The starting design is a nanobody directed against an Immunity protein 63 domain-containing protein from Actinomycetes.

Target: MTTISNDKFIEAVVSAAHRKVIELSEEHIFFNGPDPQVMIHIWRKDGFYFSGTSERSYRPGGEIRANDLTTVKQWLVMELFDHLRLSLHLEDIGIAFRWLSPAPHWSQDLETGELLYEGSSTGIIADISTRAALNLPWFMKHSPERLFEIAHIESTKEVCQALFGMPRVPFAKPTDRQE

Starting nanobody: QVQLQESGGGLVQAGGSLRLSCAASGGTSSIDVMAWFRQAPGKAREFAAGIDTESGSTDYEDSVKGRFTISRDNAKNTMYLQMNSLKPEDTAVYYCAALIVVFKGGILRNLSYDYWGKGTQVTVSS

Predicted structure:
């Protein structure tokens, strides 16, 4: 039975980022993010999967709640994307601290934080104060494995074409966050 | 599965006080936030008060600030709402809610809470 602590994809991505997974339990791991004072966490609680960060304590603040570990794996590759590329001696695409424009067909219920696809509930909650609310849907178009492959493409133009369907990053404009 | 049970509702005259309780059971060692919501007749359910179970930080809706006090007894896994200076406008069903993971924005009124009680009626007569 696969648990979070024994998931080979998570370990491979974290290892490629030159980080070491620390196990708190079979269903809770963390590691140093690109900023070594920030810990990235992945955990399961009450049948939900979570991802988020902590800074000075081990209780993480959630960014994503999902029904499926796949969503959290997509978040992981997204969160580490620029750092993975720099670790491979490739040019980053500059998304680490930037908001993207809303992905086509995706929106968010601002009262609940729930991500909606074509107006319908997905069961995914994203913190409205973080980039994940706008950025994660772009990455959800691809499997976690495909996202990891895309991170290895040398040309940033080709990365953007594969990720976003266009030759450049769709950075948010001020009005995009009010949808 | 977390289960929440409210108690302490009832009928009270304006200016009076009530203390609501919410007992959490069934795997509750990991609840990050507990909150009270209320729903007046014909109105949407709204946040009243919330507490972070680790830090003790609290948040209150403006209309109850200074009159209501939320607290928690971690040893009993029970949350309380002390309601003072009650007004007829406070008449509502009061729901206990629990959030198993606090999001980075802290106690958030607009996040979906994971578990809910069945509610307890508070009626404030004029």
């Amino acid at each position: 039975m696969t648990t979070i602590s024994n998931d080979k994809f998570i370990e491979a991505v974290v290892s490629a980022a030159h980080r070491k997974v620390i196990e708190l339990s079979e269903e809770h791991i963390f590691f140093n993010g690109p900023d070594p004072q920030v810990m990235i966490h992945i955990w399961r609680k009450d049948g939900f999967y979570f991802s988020g960060t902590s800074e000075r304590s081990y209780r993480p603040g959630g960014e994503i709640r999902a029904n499926d570990l796949t969503t959290v794996k997509q978040w992981l590759v997204m969160e580490l994307f620029d750092h993975l590329r720099l670790s491979l001696h490739l040019e980053d695409i500059g998304i680490a601290f930037r908001w993207l424009s809303p992905a086509p067909h995706w929106s968010q219920d601002l009262e609940t934080g729930e991500l909606l696809y074509e107006g319908s509930s997905t069961g995914i909650i994203a913190d409205i104060s973080t980039r994940a609310a706008l950025n994660l849907p772009w990455f959800m178009k691809h499997s976690p494995e495909r996202l990891f492959e895309i991170a290895h493409i040398e040309s940033t133009k080709e990365v953007c074409q594969a990720l976003f369907g266009m030759p450049r990053v769709p950075f948010a404009k001020p009005t995009d966050r009010q949808e | 599965q977390v289960q929440l049970q409210e108690s302490g509702g009832g009928l009270v005259q304006a200016g009076g006080s009530l203390r609501l309780s919410c007992a959490a059971s069934g795997g509750t060692s990991s609840i990050d936030v507990m909150a009270w919501f209320r729903q007046a007749p014909g109105k949407a359910r709204e946040f009243a008060a919330g507490i972070d179970t680790e830090s003790g930080s609290t948040d209150y809706e403006d209309s109850v600030k200074g009159r209501f006090t939320i607290s928690r007894d971690n040893a009993k896994n029970t949350m309380y709402l002390q309601m003072n200076s009650l007004k007829p406008e406070d008449t509502a069903v009061y729901y206990c809610a629990a959030l198993i993971v606090v999001f980075k924005g802290g106690i958030l009124r607009n996040l979906s809470y994971d578990y809910w009680g069945k509610g307890t009626q508070v009626t404030v007569s004029s």

Residues are numbered sequentially along each chain, not by an antibody scheme. All structures, and all judgments of whether a change strengthens, weakens or maintains binding, come from computation rather than measurement.

The nanobody lays CDR3 against the target's strands. Its Ile100, Val101 and Phe103 share a surface around target Phe50, while the backbones of Val102 and Lys104 pair with target Gly62. From CDR1 and CDR2, Asp32 forms a salt bridge with target Lys45, and Asp52 and Glu54 with target Arg59. This design is the first lead.

## Round 1: two CDR3 glycines

Gly105Ser + Gly106Leu ranks far worse than the current lead. Binder Gly105 hydrogen-bonds through its backbone to target Asp127, and Gly106 has no stable contact. The variant has no reliable pose. Replacing glycines restricts a loop's shape, but the contacts do not explain the drop.

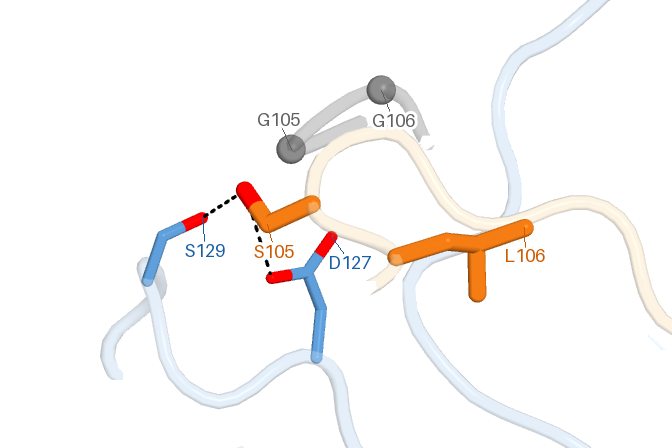
Gly105Ser + Gly106Leu near target Asp127 and Ser129, with old side chains gray, new ones orange and target residues blue. These views use one predicted model apiece and draw its polar contacts as dashes; only those that persist from model to model count as bonds in the text.

## Round 2: along CDR3

Ile100Leu + Gly105Ala + Arg109Ile + Leu111Ile is computed to be strongly unfavorable. No dependable pose emerges. In the lead, binder Ile100 rests against target Lys45, Asp46 and Phe50, and Gly105 bonds to Asp127; the other two make no lasting contact. Leucine's different branching may fit poorly, although no mutation is isolated.

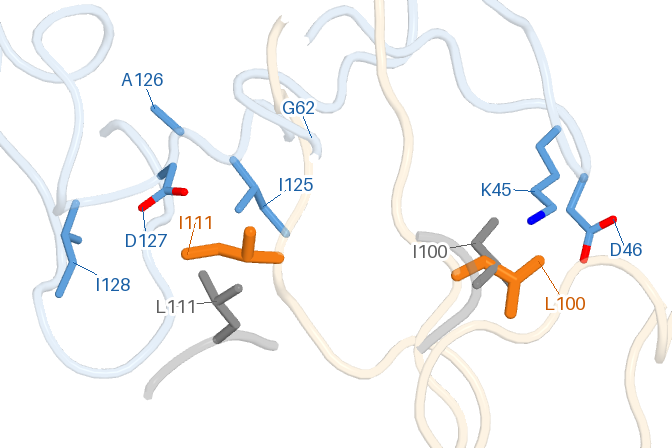
Ile100Leu and Leu111Ile overlaid on the earlier pose, with target Lys45, Asp46 and Asp127.

## Round 3: Val102 and Tyr115

Val102Gln + Tyr115Val scores far below the current lead. The variant cannot be placed with confidence. Valine cannot reproduce binder Tyr115's hydrogen bond to target Asp46, and glutamine may be less suited than Val102 to holding the extended backbone that pairs with target Gly62.

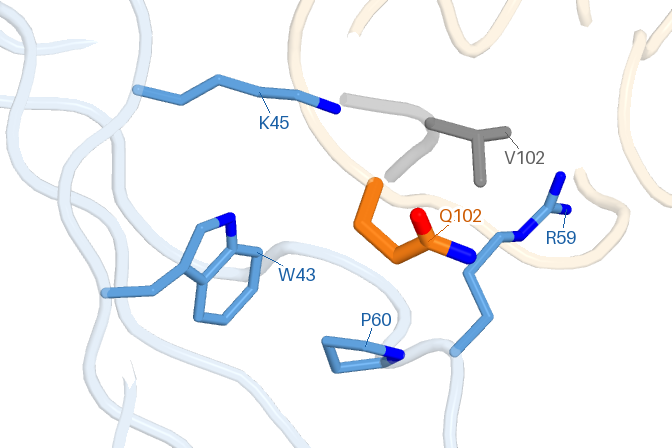
Val102Gln overlaid on the earlier pose, near target Trp43, Lys45 and Arg59.

## Round 4: all three loops

Ser30Tyr + Glu54Ile + Ser112Ile + Tyr115Gln is predicted to be very harmful. The mutations affect the binder's backbone bond from Ser30 to target Lys45, its Glu54 salt bridge with Arg59, its Tyr115 bond to Asp46 and a marginal contact from Ser112. With the pose unresolved, their effects cannot be separated.

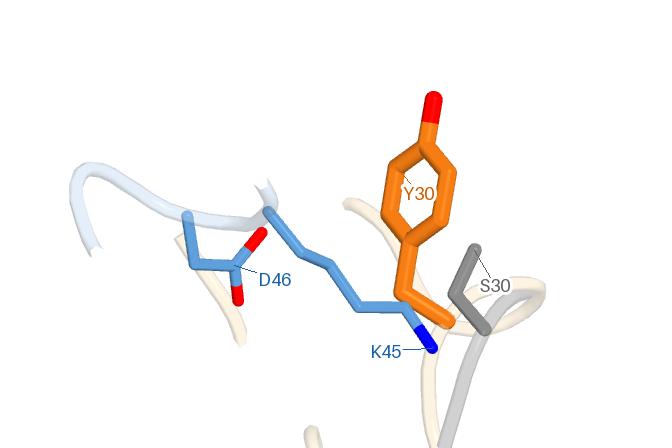
Ser30Tyr overlaid on the earlier pose, beside target Lys45 and Asp46.

## Round 5: Glu54 and Gly105

Glu54Tyr + Gly105Ser is predicted to be harmless, ranking about level with the current lead. Binder Tyr54 trades the salt bridge with target Arg59 for packing against Ser57 and Arg59. Binder Ser105 keeps the backbone bond to target Asp127 and adds a side-chain bond. Gains and losses may cancel, and the lead is unchanged.

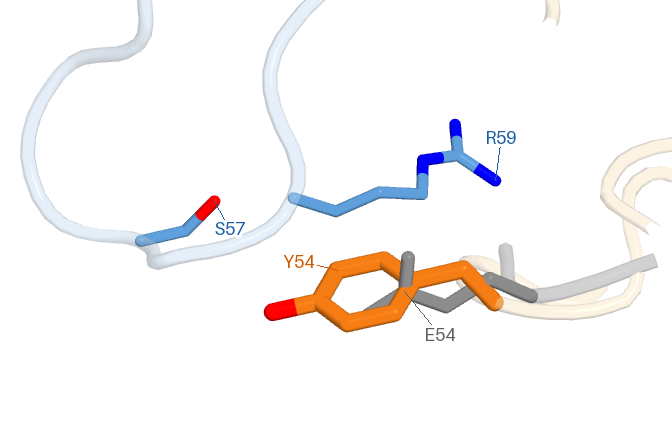
Glu54Tyr beside target Ser57 and Arg59.

## Round 6: Val101 and Tyr115

Val101Ala + Tyr115Asp ranks much lower. No credible pose is found. Alanine would cover less of target Trp43 and Phe50 than binder Val101 does, and aspartate would put a negative charge near target Asp46, formerly Tyr115's hydrogen-bond partner. Either could be responsible.

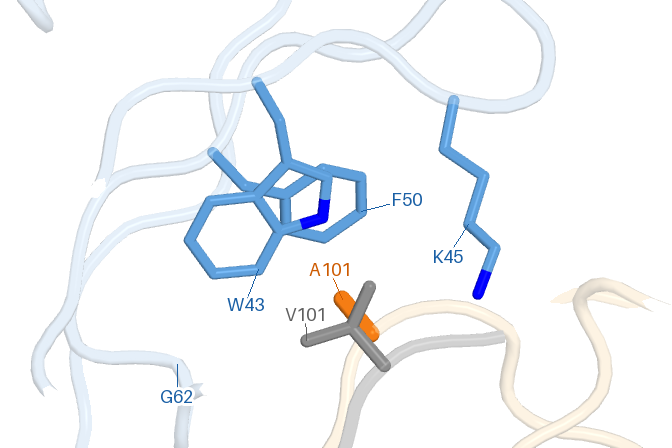
Val101Ala overlaid on the earlier pose, near target Trp43 and Phe50.

## Round 7: two charged residues

Lys104Arg + Asp114Glu is computed to be highly unfavorable. The lead has salt bridges from binder Lys104 to target Glu63 and from binder Asp114 to target Arg65. Both charges are preserved, yet the pose becomes uncertain, suggesting that side-chain size or shape matters at one or both sites.

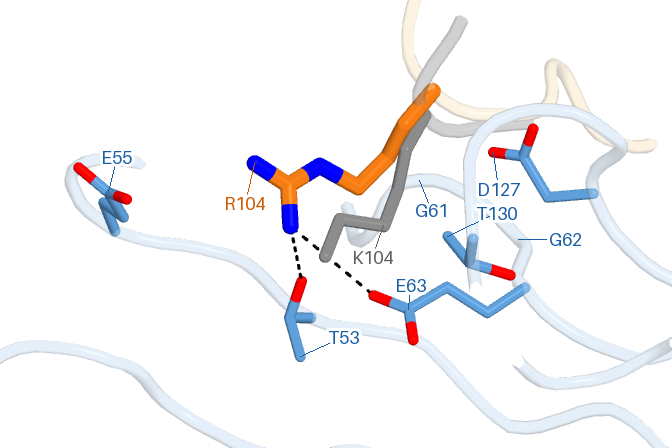
Lys104Arg with target Thr53, Glu63 and Asp127.

## Round 8: Val102 and Phe103

Val102Ile + Phe103Gly scores far below the current lead. Binder Phe103 lies among target Phe50, Gly62 to Arg65, and Ile125 to Asp127. Removing its ring would empty this site, a likelier reason for the lack of a reliable pose than enlarging Val102, which contacts the target through its backbone.

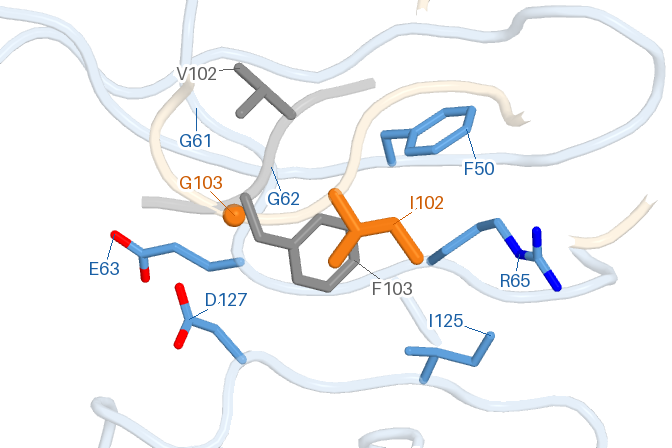
Val102Ile + Phe103Gly with target Phe50, Gly62, Arg65 and Ile125.

## Round 9: both sides of CDR3

With Val101Met + Lys104Gly + Asn110Arg + Leu111Lys, the design ranks far worse. Its placement is unresolved. Glycine removes the binder side chain that reaches target Thr53 and Glu63, and methionine may fit Trp43 and Phe50 less neatly than valine. Binder Asn110 and Leu111 have little or no contact to lose.

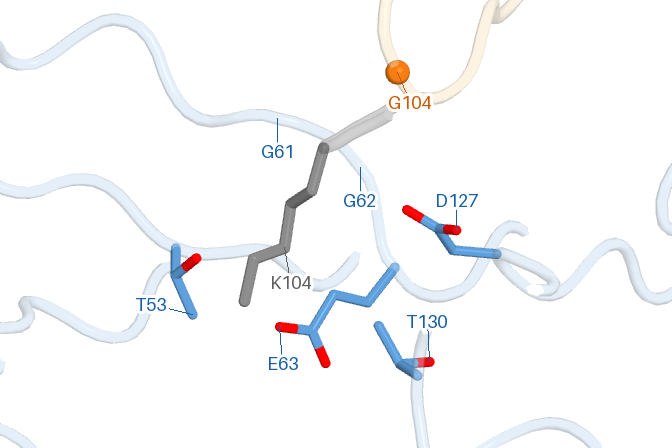
Lys104Gly with target Thr53, Glu63 and Asp127.

## Round 10: Ser30 and Asp114

Ser30Tyr + Asp114Gln is predicted to be severely harmful. The variant settles into no convincing pose. A bulky ring at binder position 30 could disturb its backbone bond to target Lys45, while neutral glutamine cannot keep the salt bridge with target Arg65.

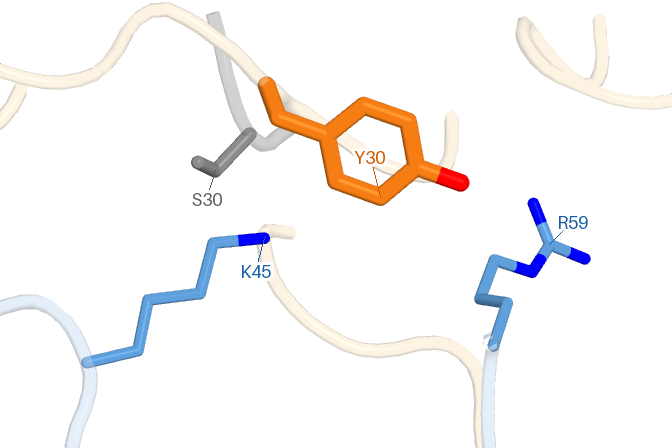
Ser30Tyr near target Lys45 and Arg59.

## Round 11: Leu108 and Asp114

Leu108Arg + Asp114Asn ranks far lower than the current lead. Binder Leu108 has no persistent contact, whereas Asp114 pairs with target Arg65. Losing that charge is the more plausible cause, though the variant has no trustworthy pose to confirm it.

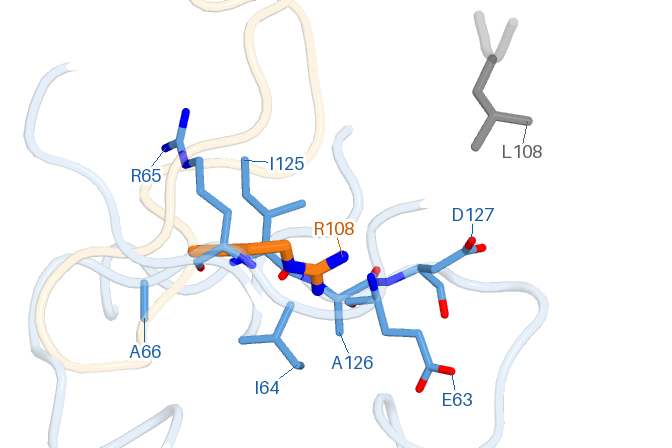
Leu108Arg overlaid on the earlier pose, near target Glu63, Arg65 and Ile125.

## Round 12: acidic and hydrophobic contacts

Asp32Gly + Asp52Glu + Val102Ile + Phe103Tyr is computed to be very unfavorable. The pose is again doubtful. The binder loses its acidic partner for target Lys45, lengthens one for Arg59, adds bulk beside Gly62 and puts a hydroxyl on the closely surrounded Phe103 ring. Any of these could contribute.

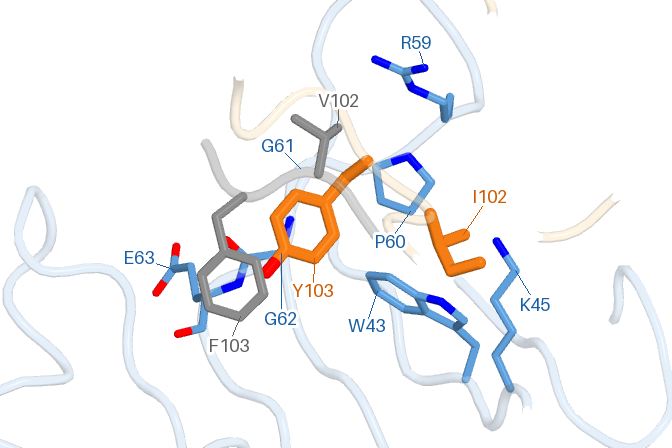
Val102Ile and Phe103Tyr overlaid on the earlier pose, with target Trp43, Gly62 and Glu63.

## Round 13: Asp32 and Ser112

Asp32Lys + Ser112Ala scores far below the current lead. No reliable pose results. Binder Ser112 only grazes target Thr112, but Asp32 sits against target Lys45 and Arg59. Reversing its charge probably replaces attraction with repulsion.

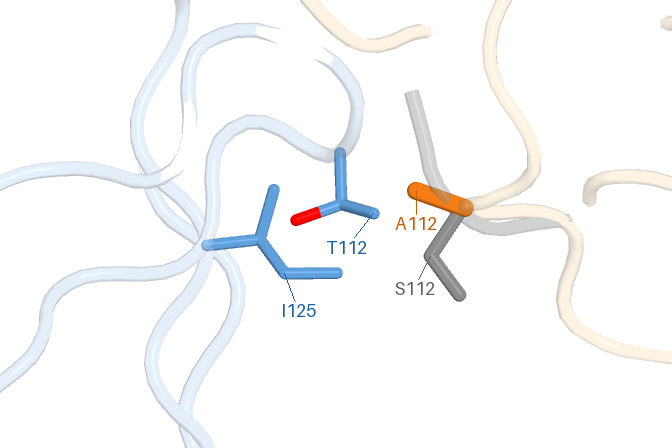
Ser112Ala overlaid on the earlier pose, near target Thr112 and Ile125.

## Round 14: Val33 and CDR3

Val33Tyr + Gly105Ser + Gly106Leu + Leu111Lys ranks better and becomes the current lead. Binder Ser105 keeps the backbone bond to target Asp127, adds hydrogen bonds to Asp127 and the backbones of Ile128 and Ser129, and packs against Ser129. Binder Leu106 now covers target Thr112 and Ile128, while Lys104 loses its packing with target Gly61.

A small hydroxyl suits this polar loop, and leucine supplies nonpolar surface that glycine lacks. Yet the same pair ranks far worse in round 1, so Val33Tyr, Leu111Lys or both must matter. Neither makes a stable target contact here, so they may act by shaping the binder's loops.

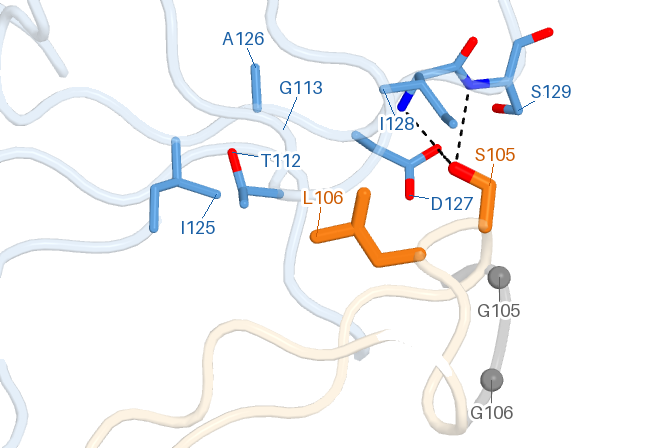
Gly105Ser + Gly106Leu with target Thr112, Asp127, Ile128 and Ser129.

## Round 15: Glu54 and Leu99

Glu54Tyr + Leu99Ala is predicted to be helpful, and both mutations are carried forward. Binder Tyr54 gives up the salt bridge with target Arg59 but still packs against it, as aromatic rings often do with arginine. Position 99 has no stable contact before or after.

Elsewhere, binder Leu106 gains target Gly113, and binder Arg109 reaches target Glu111 and the Leu110 backbone. Packing is lost between binder Phe103 and target Ala126, and between binder Tyr115 and target Asp46. The smaller alanine may let CDR3 resettle, but neither mutation is tested alone.

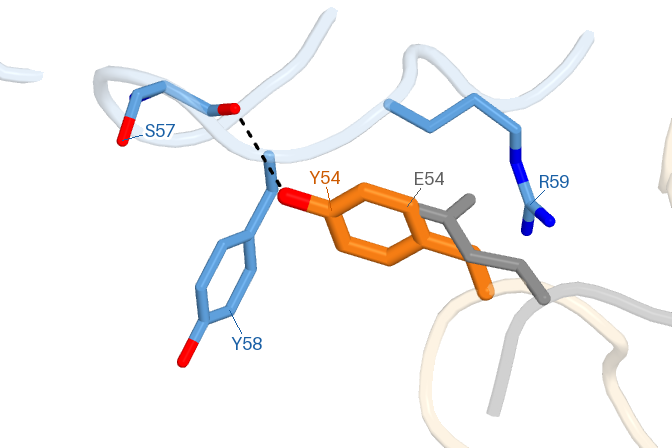
Glu54Tyr beside target Ser57, Tyr58 and Arg59.

## Round 16: Asp32 and Val102

Asp32Glu + Val102Asp ranks far worse than the current lead. Binder Asp32 now bridges both target Lys45 and Arg59, an arrangement that a longer side chain may upset. Aspartate at 102 also favors an extended backbone less than valine, which could weaken pairing with target Gly62. The variant's pose is too uncertain to distinguish these possibilities.

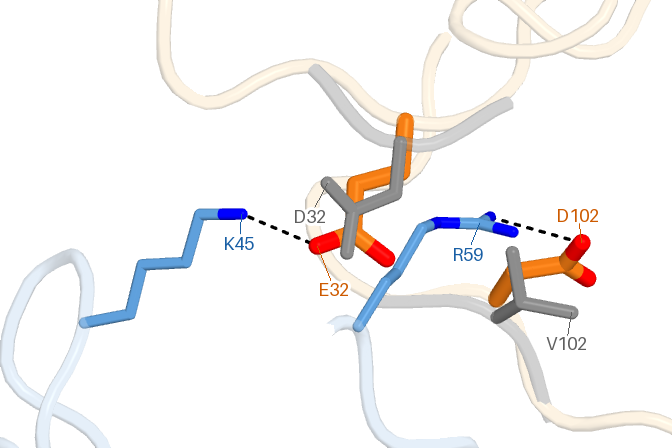
Asp32Glu + Val102Asp with target Lys45 and Arg59.

## Round 17: Ser29 and Leu108

Ser29Ile + Leu108Arg scores above the current lead and replaces it. Binder Ser29 has no lasting contact, whereas Ile29 packs against target Lys45 and Asp46, and neighboring Ser30 gains a side-chain bond to Lys45. Binder Arg108, like the leucine before it, has no stable partner. The gain plausibly comes from CDR1, with isoleucine covering lysine's nonpolar stem, although a contribution from Arg108 cannot be excluded.

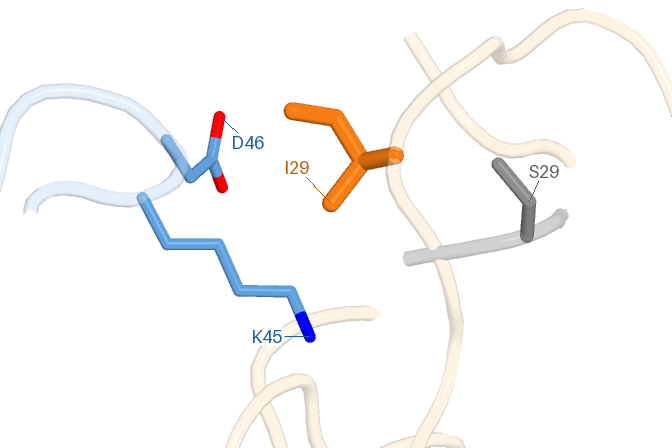
Ser29Ile beside target Lys45 and Asp46, with the old binder overlaid on the new pose.

## The resulting design

The best design combines Ser29Ile + Val33Tyr + Glu54Tyr + Leu99Ala + Gly105Ser + Gly106Leu + Leu108Arg + Leu111Lys. It ranks far above the start, with a confidently predicted interface.

Final nanobody: QVQLQESGGGLVQAGGSLRLSCAASGGTISIDYMAWFRQAPGKAREFAAGIDTYSGSTDYEDSVKGRFTISRDNAKNTMYLQMNSLKPEDTAVYYCAAAIVVFKSLIRRNKSYDYWGKGTQVTVSS

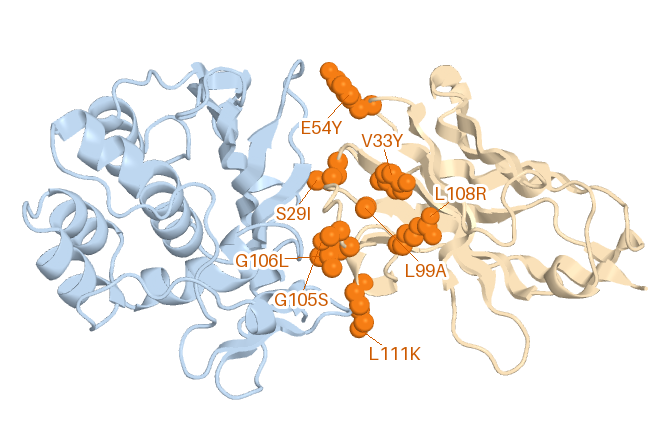
The final complex, with the target pale blue, the binder pale orange and side chains that differ from the start as orange spheres.

The predictions favor a hydrophobic CDR3 core: binder Ile100, Val101 and Phe103 around target Phe50, with Val102 pairing its backbone to target Gly62. Target Lys45 and Arg59 are best met by short acidic side chains at binder positions 32 and 52, flanked by nonpolar Ile29, small polar Ser30 and aromatic Tyr54. Binder Tyr115 provides a hydrogen bond to target Asp46. Around target Asp127 and Ile128, the models favor a small hydroxyl at binder position 105 and a hydrophobic side chain at 106, in a background carrying Tyr33 and Lys111.

The predictions argue against shrinking the core side chains or reversing the charge at binder position 32. Every variant altering binder position 32, any of 100 to 104, 114 or 115 ranks far worse, even with conservative replacements, although each carries more than one mutation. Binder Lys104 and Asp114 therefore merit caution even though their salt bridges are absent from the final model. The computed gains come from keeping these residues and extending contact at the edges of the interface.